The target was a flagellar FlbD family protein from the Terrabacteria group.

Target sequence: MIRLHRLDGSQFVVNGELIETIEATPDTMVRLTNGKVFVVRESVDQVMSRALSYKRAVFEGLVGHPLGILPSRWSNDAEPGEPR

Starting minibinder sequence: DSESLERALRRLRRLRELQELLEDIEEIMKQVDKNIKKYKKAGASPSRITKLKMSKKDFANLYKIIARYAAKLA

Predicted structure:
Amino acid sequence: MIRLHRLDGSQFVVNGELIETIEATPDTMVRLTNGKVFVVRESVDQVMSRALSYKRAVFEGLVGHPLGILPSRWSNDAEPGEPR
Amino acid sequence: DSESLERALRRLRRLRELQELLEDIEEIMKQVDKNIKKYKKAGASPSRITKLKMSKKDFANLYKIIARYAAKLA
């Protein structure tokens, strides 16, 4: 599950497995496979990074160990994103 | 015009970053494959193997989403 924020700041969670496309127009639009679309405050990079981080955490939980060293440039949580 | 050049340079940097992201996901998927093989050889339950394979599919789906986004920027 990935936590995102609507433009009004309200939070919601989405199953990252259901994400079909991510686009910037100029706000970030996340389209789900069921046709639902959300406009979010997060940048495209933030949505992609959170999706990857979640999937890594799920897999690491299944195998009981880290997958390896993630390059620091991928750790968006270590460097808070700038405002859009 | 300098604004057009700046936009082009930002787009090229974004494409390079996306390519590196795709390469990292490919490496992750190789590690996932190695773990699946390891667990199958160790006699892990079909349920555990299925969960590992579903997780691999999730990485593959994310790869496709990012690749599609990068193709639109190109």
């Amino acid at each position: 599950m990935i936590r995102l924020h609507r433009l009004d700041g309200s939070q919601f969670v989405v199953n990252g497995e259901l994400i079909e496309t991510i686009e910037a127009t100029p706000d970030t639009m996340v389209r789900l496979t069921n046709g639902k679309v959300f406009v979010v405050r997060e940048s495209v990079d933030q949505v992609m990074s959170r999706a990857l981080s979640y999937k890594r955490a799920v897999f690491e939980g299944l195998v009981g160990h880290p997958l390896g060293i993630l390059p620091s440039r991928w750790s968006n949580d270590a460097e808070p994103g700038e405002p859009r | 015009d300098s604004e057009s050049l700046e936009r082009a340079l930002r787009r090229l940097r974004r494409l390079r970053e996306l390519q590196e992201l795709l390469e990292d996901i490919e490496e992750i998927m190789k590690q996932v494959d190695k773990n699946i093989k390891k667990y199958k050889k160790a006699g892990a339950s079909p349920s555990r193997i299925t969960k590992l394979k579903m997780s691999k599919k999730d990485f593959a789906n994310l790869y496709k989403i990012i690749a599609r986004y990068a193709a639109k920027l190109a």

Every structure here, and every gain, loss or lack of change, was computed rather than measured.

The first mutant of the binder, Leu21Val/Leu52Tyr, was computed to be strongly unfavorable. In the starting design, binder Leu21 on helix 1 had rested against target Trp74, and binder Leu52 on helix 2 against target Phe59 and Leu62. Valine shortened one side chain, while tyrosine added bulk and a hydroxyl to the other. Either could have spoiled the fit, but the mutant could not be placed reliably on the target. The starting sequence remained the working design.

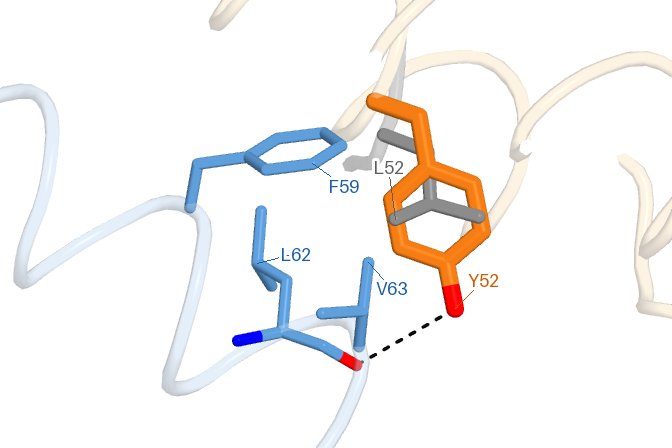
Binder Leu52Tyr beside target Phe59, Leu62 and Val63, with the old side chain gray, the new one orange and target residues blue. Throughout, dashed lines are the polar contacts of just the one model drawn; the description keeps to bonds found in a majority of the models.

Arg14Lys/Glu20Trp left predicted affinity about where it was. Both mutations lay on helix 1. Lysine kept the positive charge, and with it the salt bridge to target Asp45. Tryptophan gave up a salt bridge to target Arg73 but lay against that same arginine, so one kind of contact may have made up for another. Neither mutation was kept.

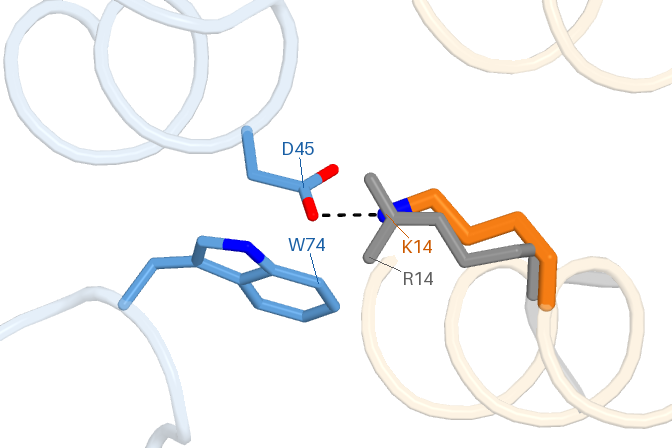
Binder Arg14Lys with target Asp45 and Trp74.

With Arg14Lys/Leu52Tyr/Ser55Met/Asp58Arg, computed binding went down sharply. Binder Leu52 and Ser55 had both touched target Phe59, while binder Asp58 had sat by target Glu17 and Lys55. Three larger side chains along this stretch of helix 2 may have crowded the interface, though there was no trustworthy complex to inspect. Leu52Tyr had now appeared in two rejected mutants, which made it a suspect without isolating it.

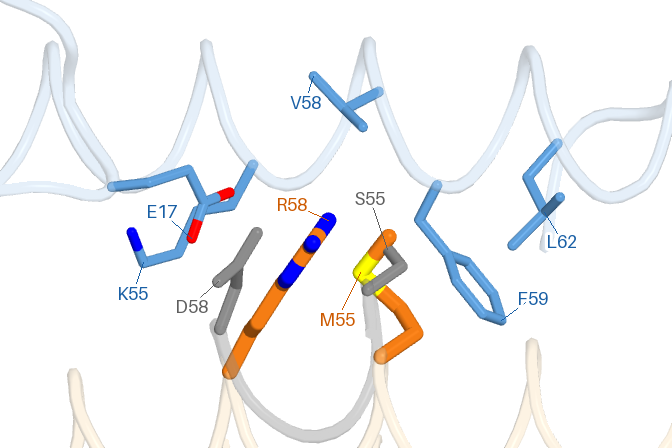
Binder Asp58Arg and Ser55Met near target Glu17, Lys55 and Phe59.

Leu21Met/Gln31Arg/Leu52Ile/Ile66Asn was predicted to be very harmful. Binder Leu21 had met target Trp74, and binder Gln31 had only grazed target Leu67. On helix 2, isoleucine changed the branching of the side chain facing target Phe59 and Leu62, and asparagine put a polar amide where binder Ile66 had covered target Met48. Lost hydrophobic contact was a plausible cause, but the mutant's position on the target was too uncertain to tell.

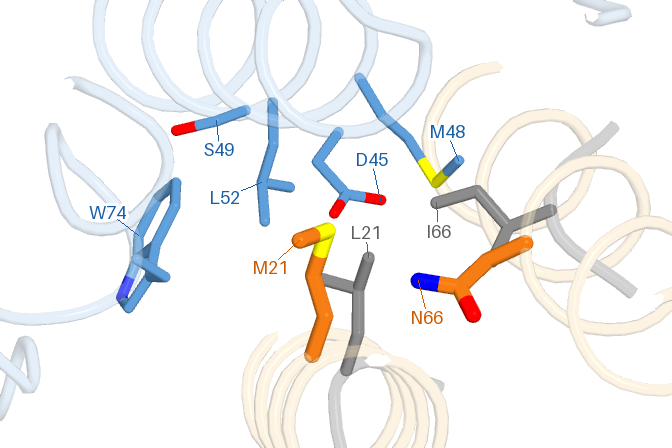
Binder Leu21Met and Ile66Asn with target Met48, Leu52 and Trp74.

Predicted affinity fell steeply for Arg14Ser/Ser55Val/Ile66Phe/Tyr69Phe. Serine removed the charge that had paired with target Asp45. Binder positions 55, 66 and 69, which had contacted target Phe59, Met48 and Val44 respectively, all received nonpolar side chains. No dependable arrangement of the two proteins emerged, so the cause stayed open, but putting greasy residues opposite a greasy surface was evidently not enough.

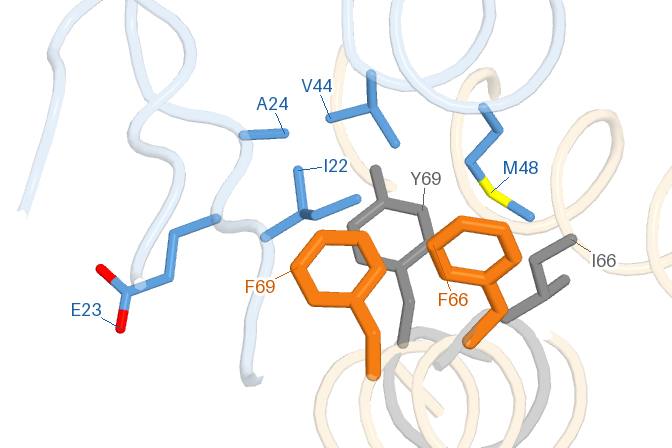
Binder Tyr69Phe and Ile66Phe near target Ile22, Val44 and Met48.

The mutant Arg14Glu/Ser55Val was computed to be unfavorable. Reversing the charge at binder position 14 replaced the salt bridge to target Asp45 with two neighboring negative charges. Binder Val55 still touched target Phe59, but the binder's own Phe59 lost contact with that ring. Either repulsion or disturbed aromatic packing could have been responsible, and this pair could not separate them.

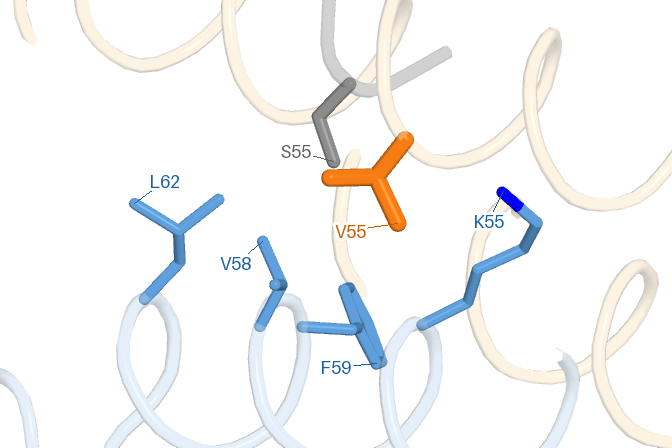
Binder Ser55Val among target Lys55, Val58, Phe59 and Leu62.

On its own, Lys38Leu was predicted to be harmless, with no gain either. Neither lysine nor leucine at this helix 1 position made a lasting contact with the target. The added hydrophobic surface apparently had nothing to bury itself against, and the working design stayed as it was.

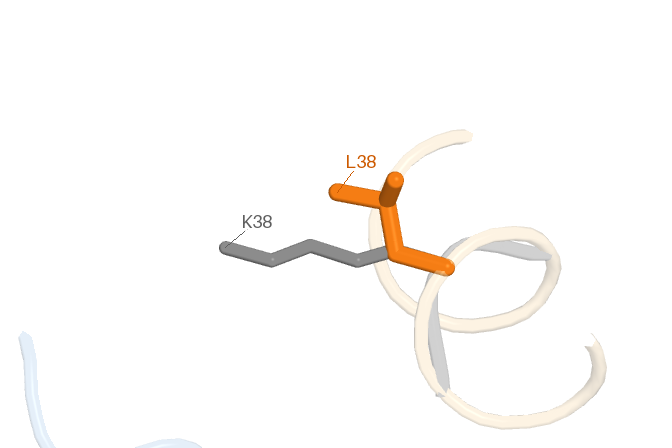
Binder Lys38Leu, with no target residue close enough to draw.

Computed binding held steady with Lys51Ala. On helix 2, the small alanine still touched target Leu62, as the lysine had, and elsewhere binder Leu21 picked up a contact with target Met48. The long chain and positive charge at position 51 therefore seemed dispensable. The mutation was not carried forward.

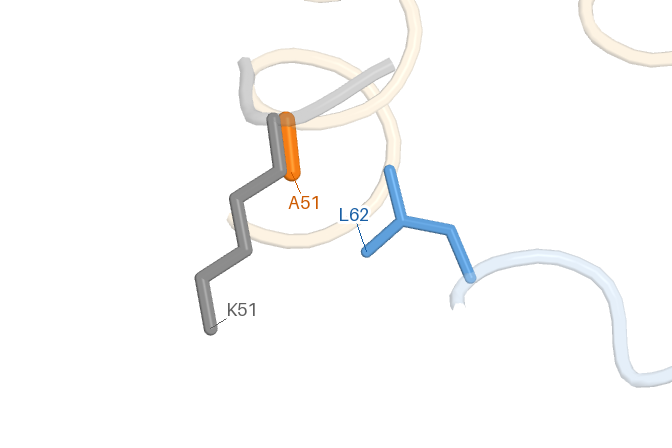
Binder Lys51Ala next to target Leu62.

Leu18Val/Phe59Leu/Ile65Leu/Tyr69Phe sent computed binding far down. Binder Phe59 had reached across target Leu52, Lys55, Arg56 and Phe59, a broad patch that leucine might cover poorly. Binder Leu18 had touched target Met48, binder Ile65 target Ile19, Glu20 and Ile22, and binder Tyr69 target Val44. Each swap looked conservative, yet together they left no credible bound arrangement, and none could be blamed individually.

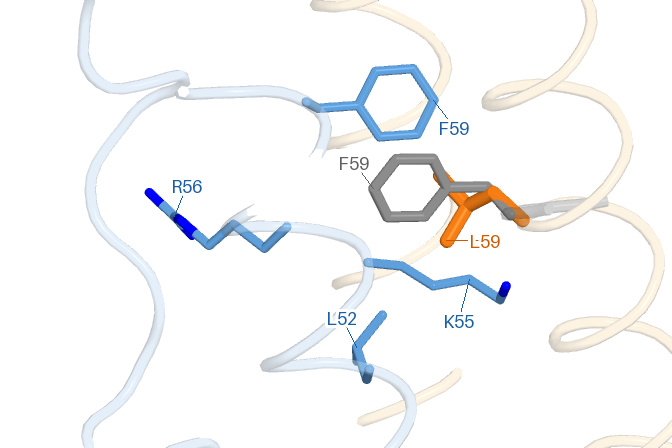
Binder Phe59Leu facing target Leu52, Lys55, Arg56 and Phe59.

With Glu17Ser/Leu21Met/Ile28Leu/Tyr39Phe, predicted affinity rose, and this mutant became the working design. All four mutations lay on helix 1. Serine removed a negative charge from beside target Asp45. Whereas binder Leu21 had leaned on target Trp74, the flexible Met21 lay along the target helix at Met48, Ser49 and Leu52. Binder Leu28 turned a glancing contact with target Arg56 into a firm one, and binder Phe39 stayed against target Val63 despite losing tyrosine's hydrogen bond to its backbone.

Elsewhere, binder Gln31 gained contact with target Phe59, and binder Leu18 let go of target Met48. Less repulsion and closer packing along the target helix were both reasonable explanations, but no single mutation could take the credit.

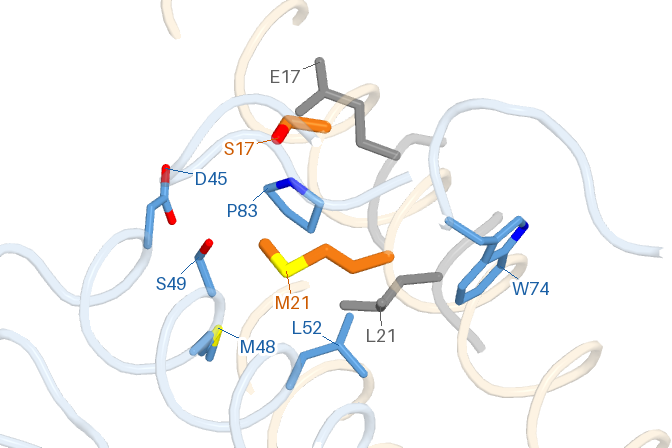
Binder Leu21Met and Glu17Ser with target Asp45, Met48, Ser49, Leu52 and Trp74.

Asp58Ser was computed to be favorable and joined the working design. The aspartate on helix 2 had sat against target Lys55, but also close to the negative charge of target Glu17. Serine formed hydrogen bonds with both. Because this mutation came alone, the gain could be assigned to it. The likely reason was that a small neutral hydroxyl, able to donate and accept hydrogen bonds, suited a site flanked by opposite charges.

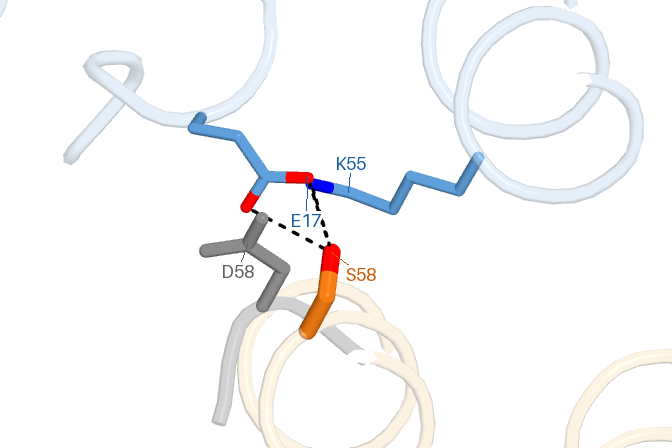
Binder Asp58Ser with target Glu17 and Lys55.

For Leu62Val/Ile66Lys, predicted affinity fell a long way. On helix 2, the shorter Val62 kept target Leu52 and Lys55 but no longer reached target Ala51. Binder Lys66 still touched target Met48 and added a salt bridge to target Asp45. Other contacts appeared farther along the binder, while its Gln31 lost target Phe59. Thinner packing, or the cost of a charge beside a hydrophobic patch, may have outweighed the new interactions.

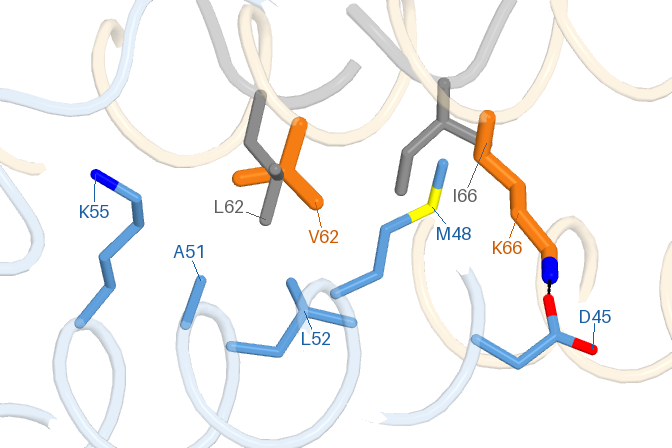
Binder Leu62Val and Ile66Lys near target Asp45, Met48, Ala51, Leu52 and Lys55.

Arg14Tyr/Gln31Asn/Leu62Tyr/Tyr69Ile was computed to be highly unfavorable. Binder Tyr14 settled against target Val44 and Asp45, and binder Tyr62 added target Ile19 to the contacts leucine had made. However, the shorter Asn31 lost target Phe59, and binder Ile69 met target Ile22 instead of Val44 and Met48. Those losses, or crowding at position 62, may have mattered, but with further contacts gained elsewhere the structure did not clearly explain so large a drop.

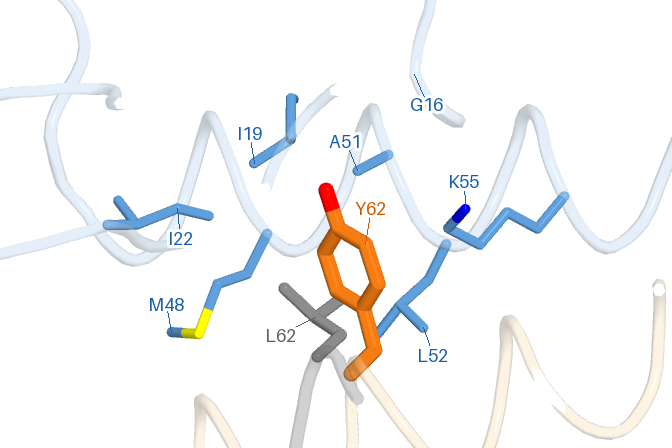
Binder Leu62Tyr among target Ile19, Ala51, Leu52 and Lys55.

Computed binding went down markedly with Ser17His/Phe59Trp. Histidine touched target Asp45, where serine had made no stable contact, and binder Leu18 regained target Met48. Tryptophan kept target Leu52, Lys55 and Arg56 but lost target Phe59, as did binder Gln31. The larger ring may have fitted this site poorly, although a contribution from the histidine could not be excluded.

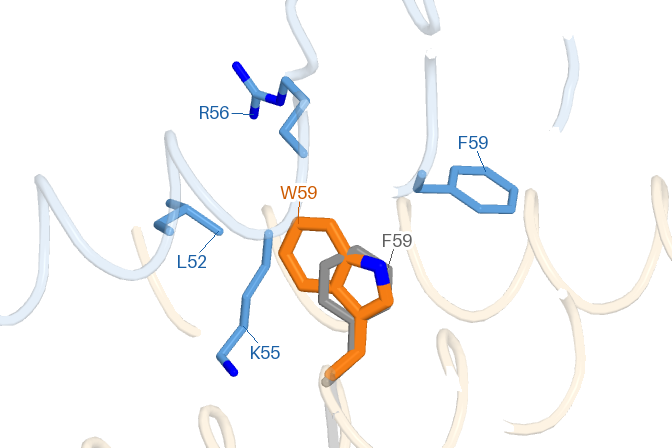
Binder Phe59Trp with target Leu52, Lys55, Arg56 and Phe59.

Lys38Leu, now made in the updated working design, left predicted affinity essentially unchanged. As before, neither side chain engaged the target consistently. The mutations adopted in between had apparently given this position no new role, and lysine stayed.

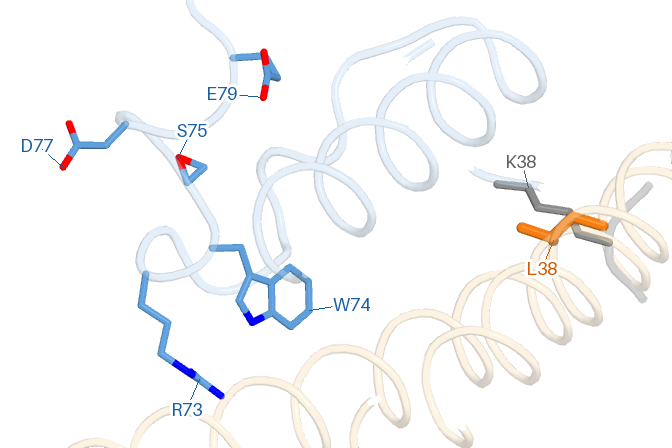
Binder Lys38Leu with target Arg73, Trp74, Ser75, Asp77 and Glu79.

Asp24Glu/Ile65Met was predicted to be helpful, and both mutations entered the working design. Binder Asp24 on helix 1 had by this stage no regular partner on the target. Glutamate, one methylene longer, formed a salt bridge with target Arg56 and lay against target Leu52. On helix 2, methionine kept target Ile22 and exchanged target Ile19 and Glu20 for Met48. Both longer side chains thus reached the target helix, which may explain the gain, though their shares were not separated.

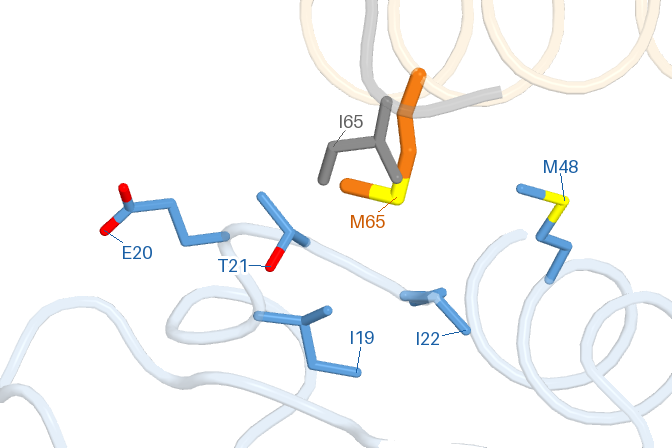
Binder Ile65Met beside target Ile19, Glu20, Thr21, Ile22 and Met48.

Predicted affinity fell with Arg14Trp/Met21Leu/Glu24His/Ile66Val. Binder Trp14 lost the salt bridge to target Asp45, though it still touched that residue along with target Arg73, Trp74 and Glu82. Binder Leu21 left the target helix for Trp74, binder His24 offered target Arg56 a hydrogen bond in place of a salt bridge, and binder Val66 stayed on target Met48. Elsewhere, binder Ile25 and Phe59 lost target Leu52, and binder Leu62 lost target Ala51. Contacts had shifted from the target's helix toward its tail, seemingly a poor trade.

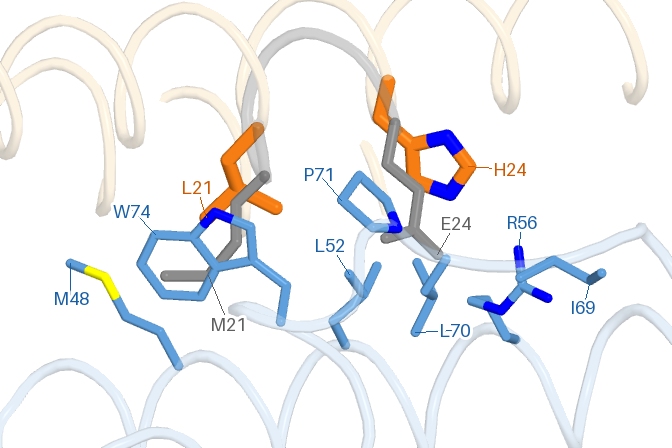
Binder Glu24His and Met21Leu with target Met48, Leu52, Arg56, Leu70 and Trp74.

Arg14Glu alone was computed to be neutral and was not adopted. The salt bridge to target Asp45 gave way to a marginal contact, while binder Asn35 gained target Phe59. That bridge therefore seemed to contribute little here. The result also cast suspicion on Ser55Val in the earlier Arg14Glu/Ser55Val mutant, although the working design had changed since then.

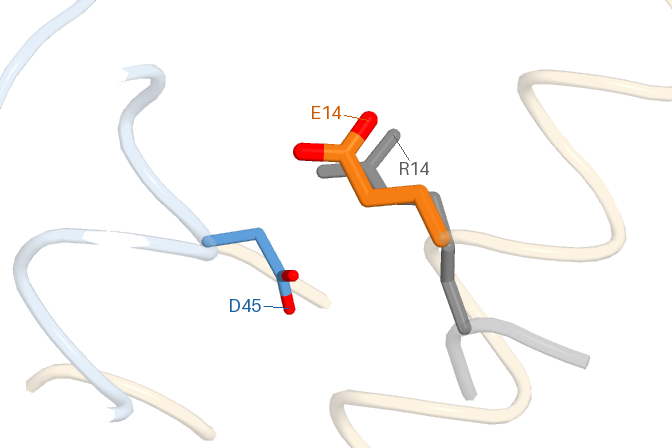
Binder Arg14Glu opposite target Asp45.

The pair Arg14Glu/Lys51Ala made no appreciable difference to computed binding and was not kept. Binder Glu14 sat near the like charge of target Asp45, which binder Met21 now also touched, and binder Ala51 retained the contact with target Leu62. This agreed with each mutation's behavior alone and suggested that neither positive charge was essential.

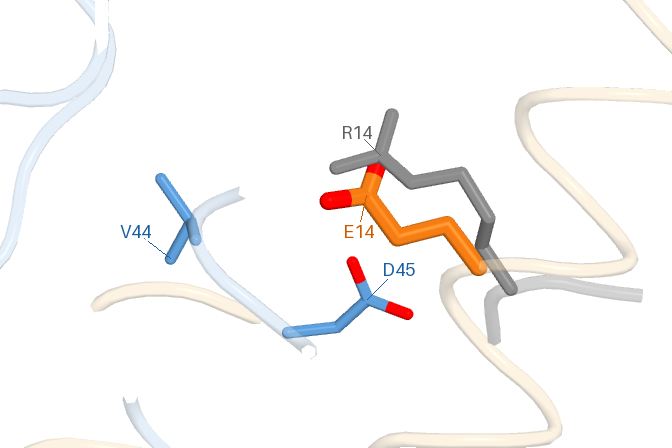
Binder Arg14Glu near target Val44 and Asp45.

The best design overall carried Glu17Ser/Leu21Met/Asp24Glu/Ile28Leu/Tyr39Phe/Asp58Ser/Ile65Met. Its predicted binding was far better than that of the starting design, and its interface was modelled with confidence.

Final sequence: DSESLERALRRLRRLRSLQEMLEEIEELMKQVDKNIKKFKKAGASPSRITKLKMSKKSFANLYKMIARYAAKLA

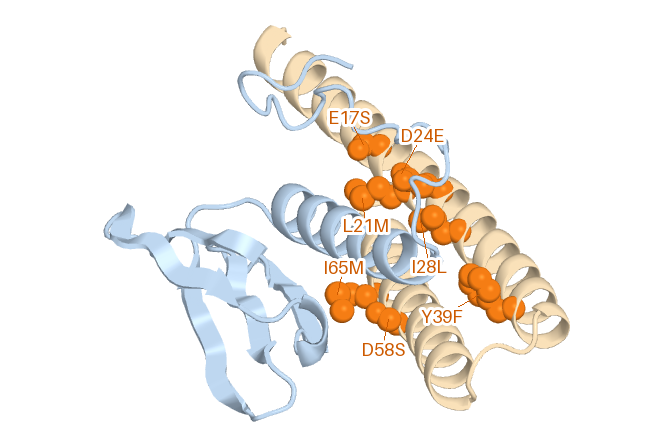
The final complex, with the target pale blue, the binder pale orange and side chains that differ from the start as orange spheres.

Taken together, the predictions favored a binder that laid closely fitting hydrophobic side chains along the target's helical surface from Val44 through Met48, Leu52 and Phe59 to Val63. On binder helix 2, that meant leucines at 52 and 62, phenylalanine at 59, methionine at 65, isoleucine at 66 and tyrosine at 69. On binder helix 1, it meant a flexible methionine at 21, with Ile25, Leu28, Gln31, Val32 and Phe39 extending the contact. Most of these preferences were inferred from grouped mutations or from contacts alone.

Among polar positions, the predictions most clearly favored a small, neutral hydrogen-bonding residue at binder position 58, between target Glu17 and Lys55. The favored mutants also had an acid at position 24 long enough to reach target Arg56, and a small uncharged residue at position 17. Binder positions 14, 38 and 51 tolerated the single mutations tried. The predictions argued against combinations that reshaped binder Leu52, Phe59 or Leu62, enlarged binder Ser55, put a polar or charged residue at position 66, or gave up contact with the target helix for the tail around target Trp74.